The target here is a ribosomal protein S18 acetylase RimI-like enzyme from Actinomycetes, and the sequence shown may be one domain of it. Enzymes of this family typically move an acetyl group from acetyl-CoA onto another molecule.

Target sequence: MESRTATEDDVDAIVALVAHAYRGTGGEPGWTTEAHLFTGPRADAALVRETMRSPGNTLIVAEDHGTVVGCCTVTDQGETDQGRTAYFGLFAVSPNVQGAGLGKALLAEAERVAREVLGATAMIMTVISTRDDLLAWYERRGYRRTGEITPFPAEHAVFLRPGVVVELETLAKQLGGTTVIHGTDDPSRALG

The binder was a small protein of 64 residues, built from three helices.

Starting binder: MSNGQYYDYLWFATTMMWEMPPDRMERAIEILYPFYRRRATERQLRLVDEVFADFREELERKRQ

Modelled complex:
């Protein structure tokens, strides 16, 4: 598995990957009308291109034998409560190759880009607060739940079943400059 | 809304929009276009207008 910055040649593959991850649709149908599952590649492709080209954004892809099987973005947030901050988003992994290895490698590469390209000392993302599987996954990668809860924007309720409430929790990780108090265990540890 | 969240939400909206029945899609366009447009940077305005023009074209296709 190899990670790299996306190029124009990746646009259609990224659109298909993200659409599959969000909608559960797979593969390219033959000549059939299932091409409508990817109808609007201009809209999705325009968003991919803007994501690639926007200052402060990096769109990362993972390849397996020449096939794009994962992607994510790293976006400069500037200074926040967490310090110099990057945002991890657009995280999608092909269900055909899903496993702890690919997603973990993408996140690690995103963290490297955040530190080395953006100079970030923190990474954040938002996770639907009821997705215990994702929350645990990020926690295993050193992320902590900040407790900051943001309601899903009210205008997007149009996509939800009536009465469904979605909340997002911000997760955060310090990427560098972790404060460690030397010699602070009980006989040799000074403070907490 | 943070800059990274803006793109995440727009991506979410685009993937959901294509599966919507026409009446719901029309309502989603009516609500979401002004939401994204008033939050867009100058650079993002072209993107939002293009994305929502494509949604309107798809709505027309669905109603035929």
């Amino acid at each position: 598995m190899e990670s790299r910055t996306a190029t124009e040649d990746d646009v259609d593959a990224i659109v298909a990957l993200v659409a599959h991850a969000y909608r559960g649709t797979g593969g390219e149908p033959g000549w059939t009308t299932e091409a409508h599952l990817f109808t609007g590649p201009r809209a999705d492709a325009a968003l991919v291109r803007e994501t690639m080209r926007s200052p402060g954004n990096t769109l990362i892809v993972a390849e397996d034998h020449g096939t794009v099987v994962g992607c994510c973005t790293v976006t400069d947030q500037g200074e926040t409560d967490q310090g110099r901050t990057a945002y991890f988003g657009l995280f999608a992994v092909s269900p055909n190759v899903q496993g702890a290895g690919l997603g973990k490698a993408l996140l690690a590469e995103a963290e490297r880009v955040a530190r080395e390209v953006l100079g970030a000392t923190a990474m954040i993302m938002t996770v639907i607060s009821t997705r215990d599987d994702l929350l645990a996954w990020y926690e295993r990668r050193g992320y902590r739940r900040t407790g900051e809860i943001t309601p899903f924007p009210a205008e997007h309720a149009v996509f939800l079943r009536p009465g469904v409430v979605v909340e997002l929790e911000t997760l955060a990780k310090q990427l560098g400059g972790t404060t460690v108090i030397h010699g602070t265990d009980d006989p040799s540890r000074a403070l907490g | 809304m943070s800059n990274g969240q803006y793109y995440d939400y727009l991506w979410f909206a685009t993937t959901m929009m294509w599966e919507m029945p026409p009446d719901r899609m029309e309502r989603a366009i009516e609500i979401l276009y002004p939401f994204y447009r008033r939050r867009a940077t100058e650079r993002q305005l072209r993107l939002v207008d293009e994305v929502f023009a494509d949604f309107r074209e798809e709505l027309e296709r669905k109603r035929q």

The poses and the binding outcomes described below were all computed; nothing was measured in a laboratory.

In the starting pose, the binder's first helix ran through the middle of the interface. Its Tyr7, Leu10 and Trp11 lay against the target helix that carries Leu47 and Glu50, its Asp8 hydrogen-bonded to the target's Tyr87, and its Tyr9 and Phe12 reached the target's Phe152. The second helix used Leu32, Phe35 and Tyr36 to cover the target's Glu155 and His156. The third helix placed Arg43 by the target's Glu50, and Leu47 and Val51 beside Ala46 and Ala43. Each step below made a few swaps at once in the best design so far, called the template, and was judged against it.

The first step made three swaps in helix 1: Trp11 to His, Thr14 to Val and Trp18 to Gln. The modelled interface improved by a large margin, and this version became the template. Trp11 had packed on the target's Val18, Leu47, Val48 and Leu90; His11 kept all but Val18 and gained a hydrogen bond to Thr51. Thr14 had only grazed the target's Asp44 and Leu47, while Val14 packed on both. Trp18 had rested on Thr39 and Gly40, whereas Gln18 hydrogen-bonded to Asp44. One likely reason is that smaller side chains with suitable polarity fit this helix better than two bulky tryptophans, though the three effects cannot be separated.

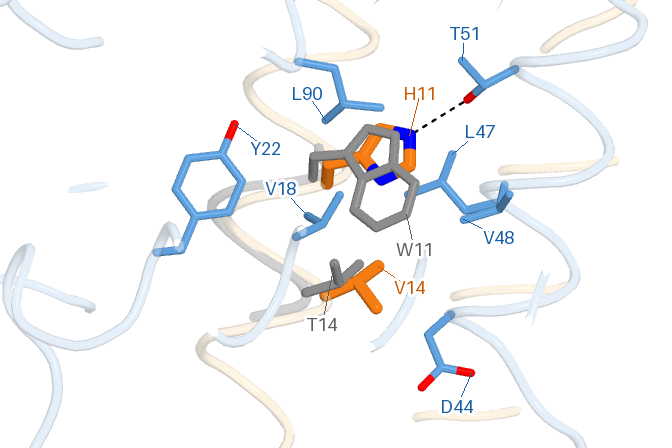
Close-up of Trp11 to His and Thr14 to Val near the target's Leu47, Val48, Thr51 and Leu90, with the old side chains in gray, the new ones in orange and the target's residues in blue. Throughout, dashed lines are the polar contacts of just the one model drawn; the text counts only contacts that most of the models share.

The second step took Tyr7 to Arg and Phe12 to Trp, both in helix 1. Predicted binding was reduced, so the template stood. Tyr7 had packed on the target's Leu47, Glu50 and Ser54 and hydrogen-bonded to Ser54. Arg7 formed a salt bridge with Glu50 and kept the Ser54 bond, but lost the contact with Leu47. Trp12 held on to Phe12's neighbors, Tyr22, Phe152 and Phe159, and added His156, Leu160 and a hydrogen bond to Thr25. Perhaps the charge gained at position 7 did not repay the lost aromatic contact.

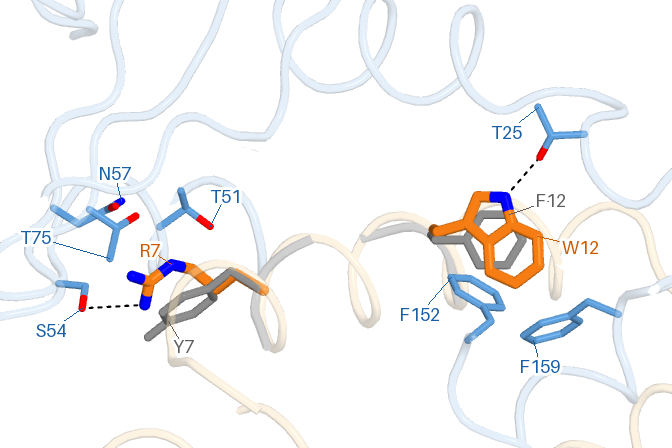
Close-up of Tyr7 to Arg and Phe12 to Trp, with the target's Thr51, Ser54, Phe152 and Phe159 among the residues drawn.

Next came two swaps in helix 3, Val51 to Ala and Phe55 to Lys. This version was expected to be a much weaker binder, and the template was kept. Val51 had packed on the target's Ala43, which Ala51 only brushed. Phe55 had touched Ala43 lightly; Lys55 sat just as loosely near Pro41 and Asp44. The neighboring Asp54 also lost its hydrogen bond to the backbone of Ala43. Reduced nonpolar contact is a plausible cause, but such small contact changes hardly account for so large a drop.

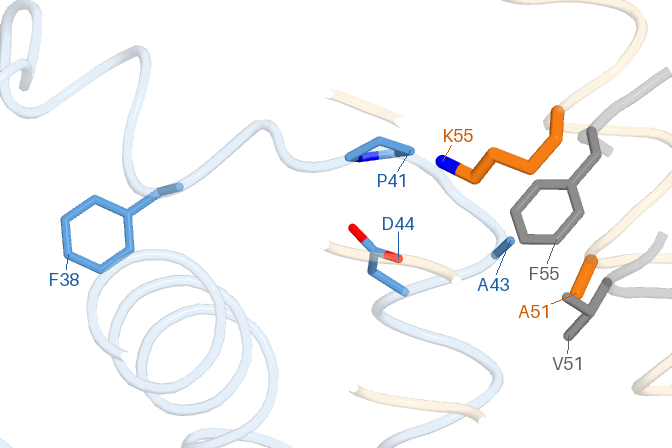
Close-up of Val51 to Ala and Phe55 to Lys beside the target's Phe38, Pro41, Ala43 and Asp44.

The fourth step touched all three helices: Tyr7 to Ser, Phe35 to Arg and Asp54 to Val. The modelled interface deteriorated, leaving the template in place. Ser7 kept only a faint contact with the target's Thr51. Phe35 had covered Pro153, Glu155 and His156; Arg35 made a salt bridge with Glu155 but gave up the other two. Val54 lost Asp54's hydrogen bond to the backbone of Ala43, and packed on Pro41, Arg42 and Ala46 instead. The loss of two aromatic side chains may explain the result, although any of the three swaps could have contributed.

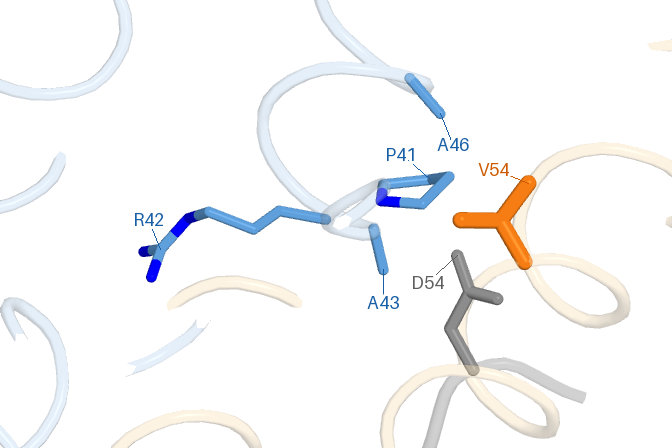
Close-up of Asp54 to Val near the target's Pro41, Arg42, Ala43 and Ala46.

Two helix 2 swaps followed, Leu32 to Gln and Tyr36 to Leu. They were expected to hurt, and the template did not change. Leu32 had packed on the target's Glu155, His156 and Phe159. Gln32 hydrogen-bonded to the backbone of Glu155 but packed only on Phe159. Tyr36 had both stacked against His156 and hydrogen-bonded to it, while Leu36 made no lasting contact. A likely reason is that leucine cannot replace tyrosine's polar contact with His156.

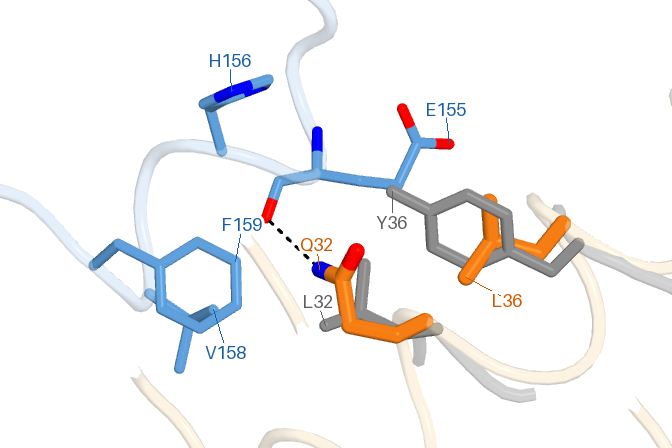
Close-up of Leu32 to Gln and Tyr36 to Leu near the target's Glu155, His156, Val158 and Phe159.

The sixth step swapped Asn3 to Gln and Tyr7 to Phe, near the start of helix 1. Predicted binding was stronger, and this design became the new template. Residue 3 lightly touched the target's Thr75 and Gln77 before and after. Phe7 gave up the hydrogen bond to Ser54, yet still packed on Leu47, Glu50 and Ser54, and added Thr51. With arginine and serine both part of weaker designs at this position, the aromatic ring seems to matter more here than the hydroxyl, though Gln3 may have helped too.

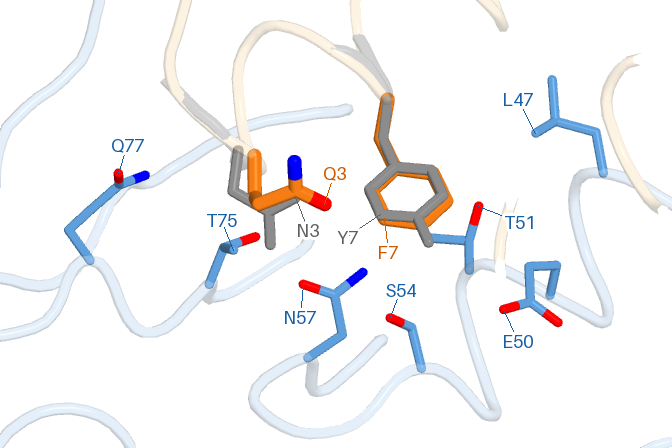
Close-up of Asn3 to Gln and Tyr7 to Phe, with the target's Leu47, Glu50, Thr51, Ser54, Thr75 and Gln77 among the residues drawn.

Then Ser2 was swapped to Pro, in the loop before helix 1, and Leu32 to Phe, in helix 2. Predicted binding was weaker, and the template carried on. Residue 2 grazed the target's Gln77 in either form. Phe32 kept Leu32's contacts with Glu155, His156 and Phe159 and added Val158. Elsewhere, Ala28 lost its packing on Val158 and Asp54 lost its packing on Ala43. The contacts do not clearly explain the decline.

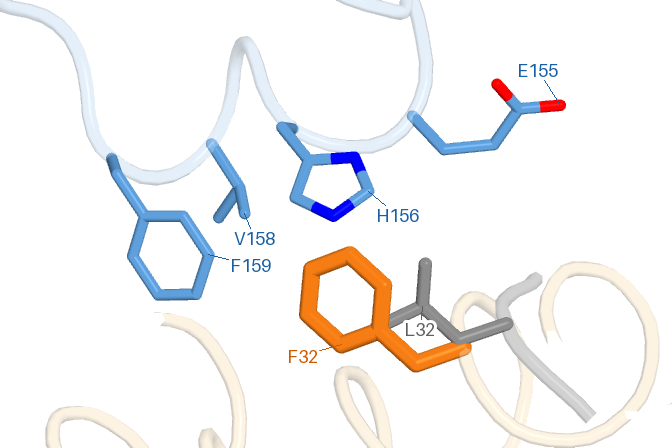
Close-up of Leu32 to Phe near the target's Glu155, His156, Val158 and Phe159.

The eighth step changed Phe12 to Ile and Thr15 to Tyr in helix 1. The modelled interface deteriorated, and the template stayed as it was. Phe12 had packed on the target's Tyr22, Thr25, Phe152 and Phe159; Ile12 kept only Tyr22 and Phe159. Tyr15 held Thr15's contacts with Ala19 and Tyr22 and added Val18 and Asp44, while its backbone hydrogen-bonded to Arg23. The smaller isoleucine's lost contacts are one possible cause, since Tyr15 made more contacts, not fewer.

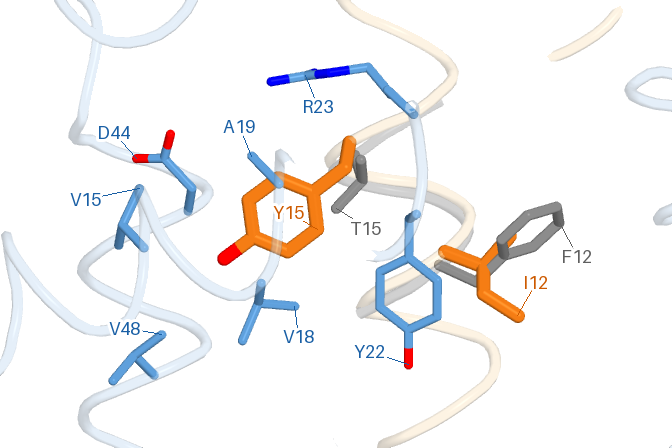
Close-up of Phe12 to Ile and Thr15 to Tyr, with the target's Val18, Ala19, Tyr22, Arg23 and Asp44 among the residues drawn.

In the ninth step, Val14 in helix 1 went to Trp and Val51 in helix 3 went to Asp. Predicted binding was greatly reduced, so neither swap was carried forward. Val14 had packed on the target's Asp44 and Leu47, but Trp14 lost both and leaned on Ala43. Val51 had packed on Ala43, while Asp51 only skimmed Ala43 and Leu47. Tryptophan was probably too large to sit where valine had, though the new charge at position 51 may have counted as well.

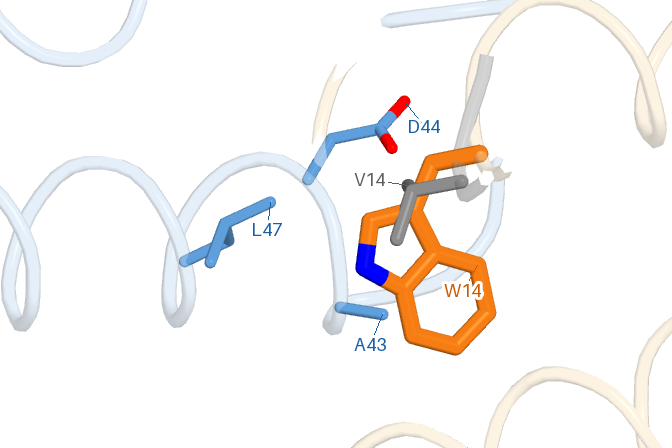
Close-up of Val14 to Trp near the target's Ala43, Asp44 and Leu47.

The tenth step made two swaps in helix 3, Gln44 to Leu and the binder's Leu47 to Phe. The pair was expected to help, and the result became the template. Gln44 had no steady contact, while Leu44 packed on the target's Glu50. Phe47 kept the same neighbors as before, the target's Ala46, Leu47 and Glu50. In helix 1, Gln3 now hydrogen-bonded to the backbone of Pro55 and packed on Thr75. Added nonpolar surface along helix 3 is a reasonable explanation, with the credit shared between the swaps.

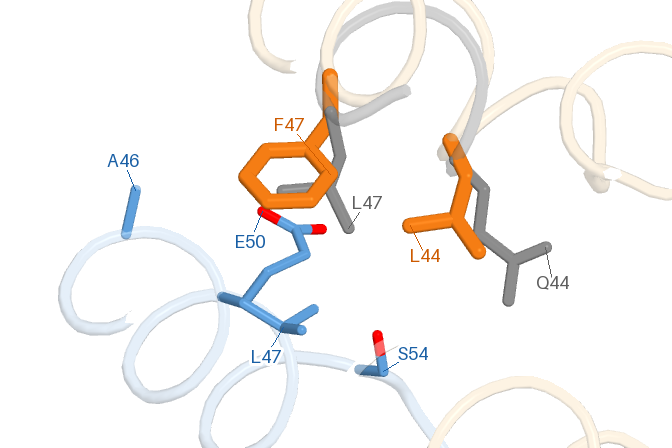
Close-up of the binder's Gln44 to Leu and Leu47 to Phe beside the target's Ala46, Leu47, Glu50 and Ser54.

Three helix 1 swaps came next: Asp8 to Asn, Leu10 to Asn and Gln18 to Arg. Predicted binding was far weaker, and the template remained. Asp8 had hydrogen-bonded to the target's Tyr87 and to the backbone of Leu90, Leu10 had packed on Leu47, and Gln18 had bonded to Asp44 and to the backbone of Ala43 and Asp44. The model could not place the altered binder reliably, so its new contacts cannot be read. Putting polar asparagine where leucine had met Leu47 may have contributed.

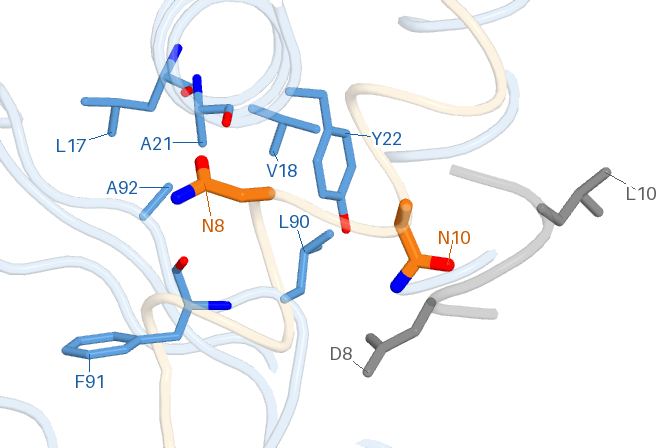
Close-up of Asp8 to Asn and Leu10 to Asn, with the variant laid onto the earlier design's pose and the target's Val18, Tyr22, Leu90 and Phe91 among the residues drawn.

The twelfth step paired His11 to Met in helix 1 with Leu44 to Tyr in helix 3. This was expected to be a much weaker binder, so the template was retained. Met11 still packed on the target's Leu47, Val48 and Leu90 and added Val18 and Asp44, but the hydrogen bond from His11 to Thr51 was gone. Tyr44 kept the contact with Glu50 and gained a hydrogen bond to Ser54. The missing polar contact with Thr51 is one possible cause; the rest of the contacts at these two positions looked no poorer.

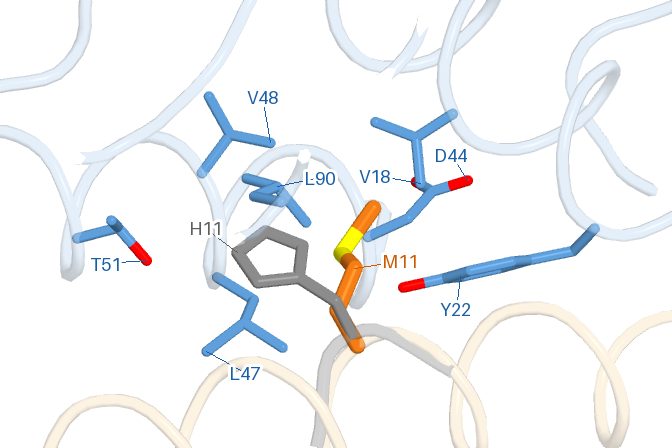
Close-up of His11 to Met, with the target's Val18, Asp44, Leu47, Val48, Thr51 and Leu90 among the residues drawn.

Helix 1 then took Gln5 to Thr and Leu10 to Phe. Predicted binding was essentially unchanged, and the template was not replaced. Thr5 packed on the target's Tyr87 as Gln5 had, and Phe10 packed on Leu47 as Leu10 had. Keeping the same neighbors fits the flat result, though two small opposing effects could also cancel.

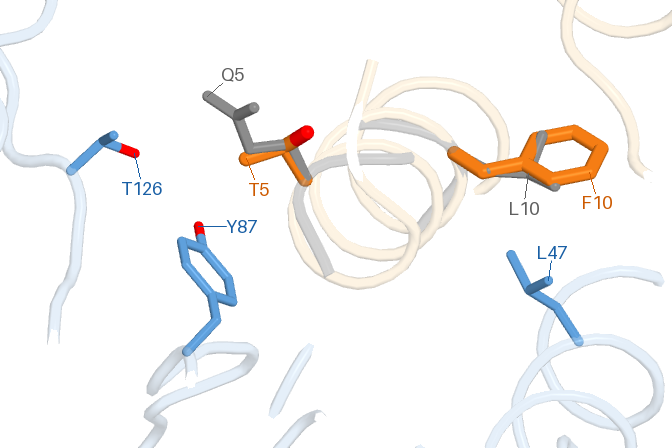
Close-up of Gln5 to Thr and Leu10 to Phe near the target's Leu47, Tyr87 and Thr126.

The fourteenth step altered helix 2, with Ile31 to Asn and Tyr36 to Gln. Predicted binding fell sharply, and the template held. Ile31 had packed on the target's Glu155, and Tyr36 had packed on His156 and hydrogen-bonded to it. The variant's pose was too uncertain to show what replaced these contacts. Losing tyrosine's ring beside His156 is a plausible factor, since leucine at position 36 had also been part of a weaker design.

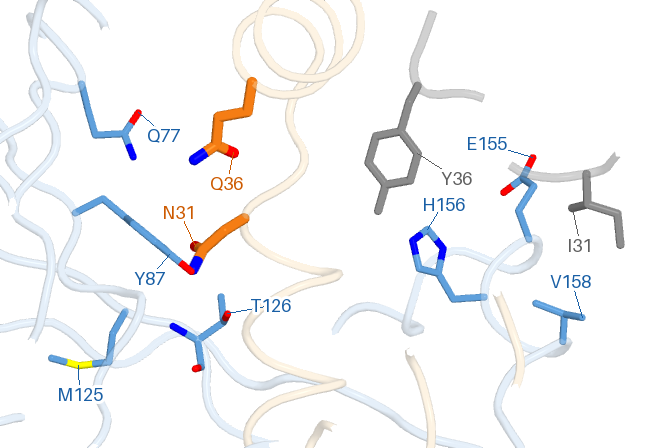
Close-up of Ile31 to Asn and Tyr36 to Gln, with the variant laid onto the earlier design's pose and the target's Glu155, His156 and Val158 among the residues drawn.

Two truncating or charging swaps followed, His11 to Ala in helix 1 and Phe35 to Arg in helix 2. The modelled interface deteriorated badly, and the template was kept. His11 had packed on the target's Leu47, Val48 and Leu90 and hydrogen-bonded to Thr51; Ala11 touched only Tyr22. Arg35 kept Glu155 but lost Pro153 and His156, this time without a salt bridge. The simplest inference is that both positions lost too much contact surface.

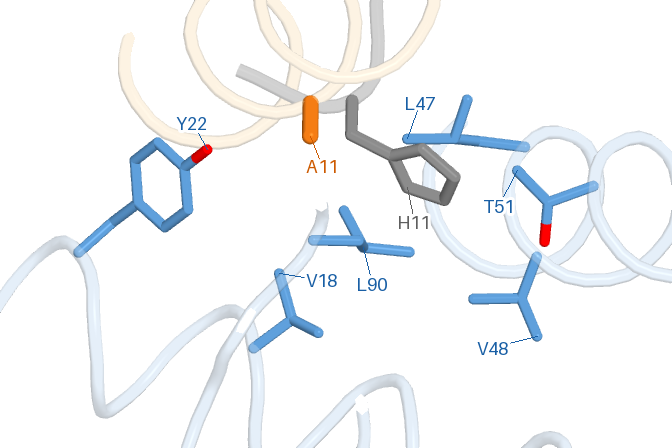
Close-up of His11 to Ala, with the target's Tyr22, Leu47, Val48, Thr51 and Leu90 among the residues drawn.

The sixteenth step swapped Leu10 to Met and His11 to Phe, side by side in helix 1. Predicted binding was weaker, and the template stood. Met10 still packed on the target's Leu47. Phe11 kept Leu47, Val48 and Leu90 and added Val18, Tyr22 and Asp44, but could not keep the hydrogen bond to Thr51. As with methionine at this position, wider nonpolar contact came with a weaker prediction, which suggests that the polar contact matters.

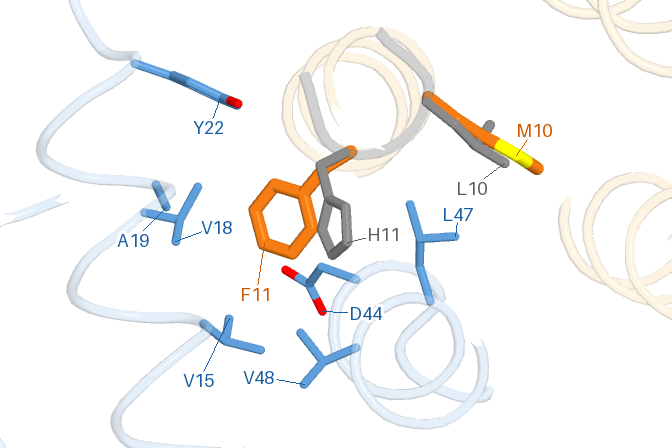
Close-up of Leu10 to Met and His11 to Phe, with the target's Val18, Tyr22, Asp44, Leu47 and Val48 among the residues drawn.

The seventeenth step swapped Val14 to Ala and Gln18 to Arg, again in helix 1. The change was expected to hurt severely, and the template was not updated. Val14 had packed on the target's Ala43, Asp44 and Leu47, while Ala14 barely reached the last two. Arg18 made a salt bridge with Asp44 and packed on Pro41, but lost Gln18's hydrogen bonds to the backbone of Ala43 and Asp44 and its packing on Phe38. In helix 3, Phe55 and Glu58 also lost their contacts with Phe38. Alanine was probably too small to fill valine's place, though Arg18 may share the blame.

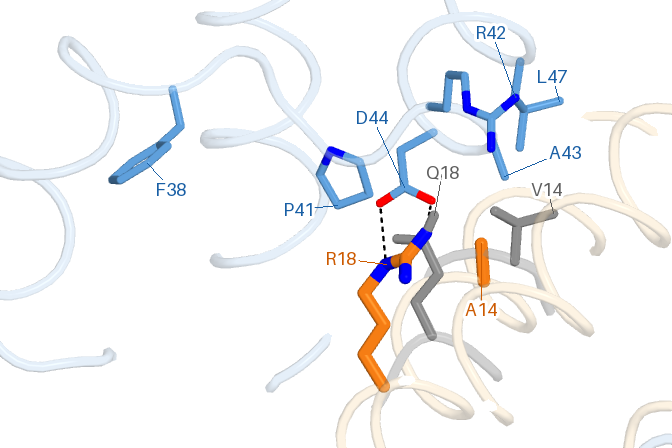
Close-up of Val14 to Ala and Gln18 to Arg near the target's Phe38, Pro41, Ala43, Asp44 and Leu47.

The best design overall was therefore the template set at the tenth step, predicted to bind far more strongly than the start. It carried Gln3, Phe7, His11, Val14, Gln18, Leu44 and Phe47.

Final binder: MSQGQYFDYLHFAVTMMQEMPPDRMERAIEILYPFYRRRATERLLRFVDEVFADFREELERKRQ

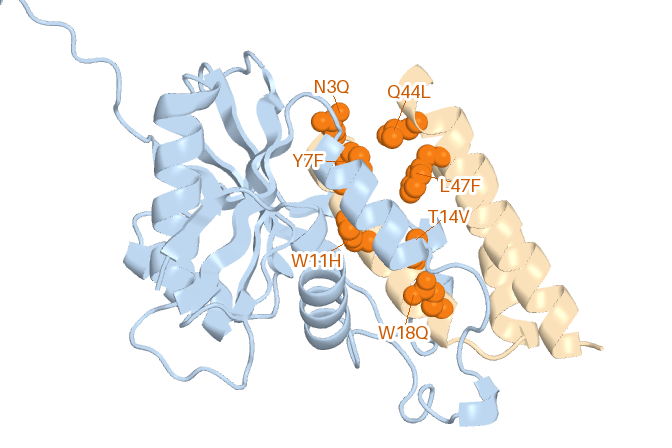
The whole final complex, with the target in pale blue, the binder in pale orange and the side chains that differ from the start shown as orange spheres.

What does this target want from a binder? The predictions favor a first helix that carries much of the interface. Position 7 calls for an aromatic side chain against the target's Leu47 and Glu50, with phenylalanine in the best design. Position 11 favors histidine, which pairs packing on Leu47, Val48 and Leu90 with a hydrogen bond to Thr51; tryptophan, methionine, alanine and phenylalanine all lacked that bond and all belonged to weaker designs. Position 14 suits a mid-sized nonpolar residue such as valine, with tryptophan seemingly too big and alanine too small. At position 18, glutamine's hydrogen bonds around Asp44 look preferable to arginine's charge. Position 10 needs a nonpolar side chain: phenylalanine appeared tolerated, while asparagine came with a large predicted loss. Phenylalanine at position 12 and aspartate at position 8 are best left alone.

On helix 2, the predictions favor Leu32, Phe35 and Tyr36 over the target's Pro153, Glu155 and His156. Arginine at position 35 appeared in two weaker designs, even though Glu155 lay within reach. On helix 3, they favor nonpolar residues at positions 44, 47 and 51, beside Glu50, Ala46 and Ala43.

The broader lesson is to avoid trading well-packed surface for a single new charge, and to avoid assuming that more contacts mean stronger predicted binding. Because every step combined swaps, each of these preferences remains an inference about one position, worth testing alone.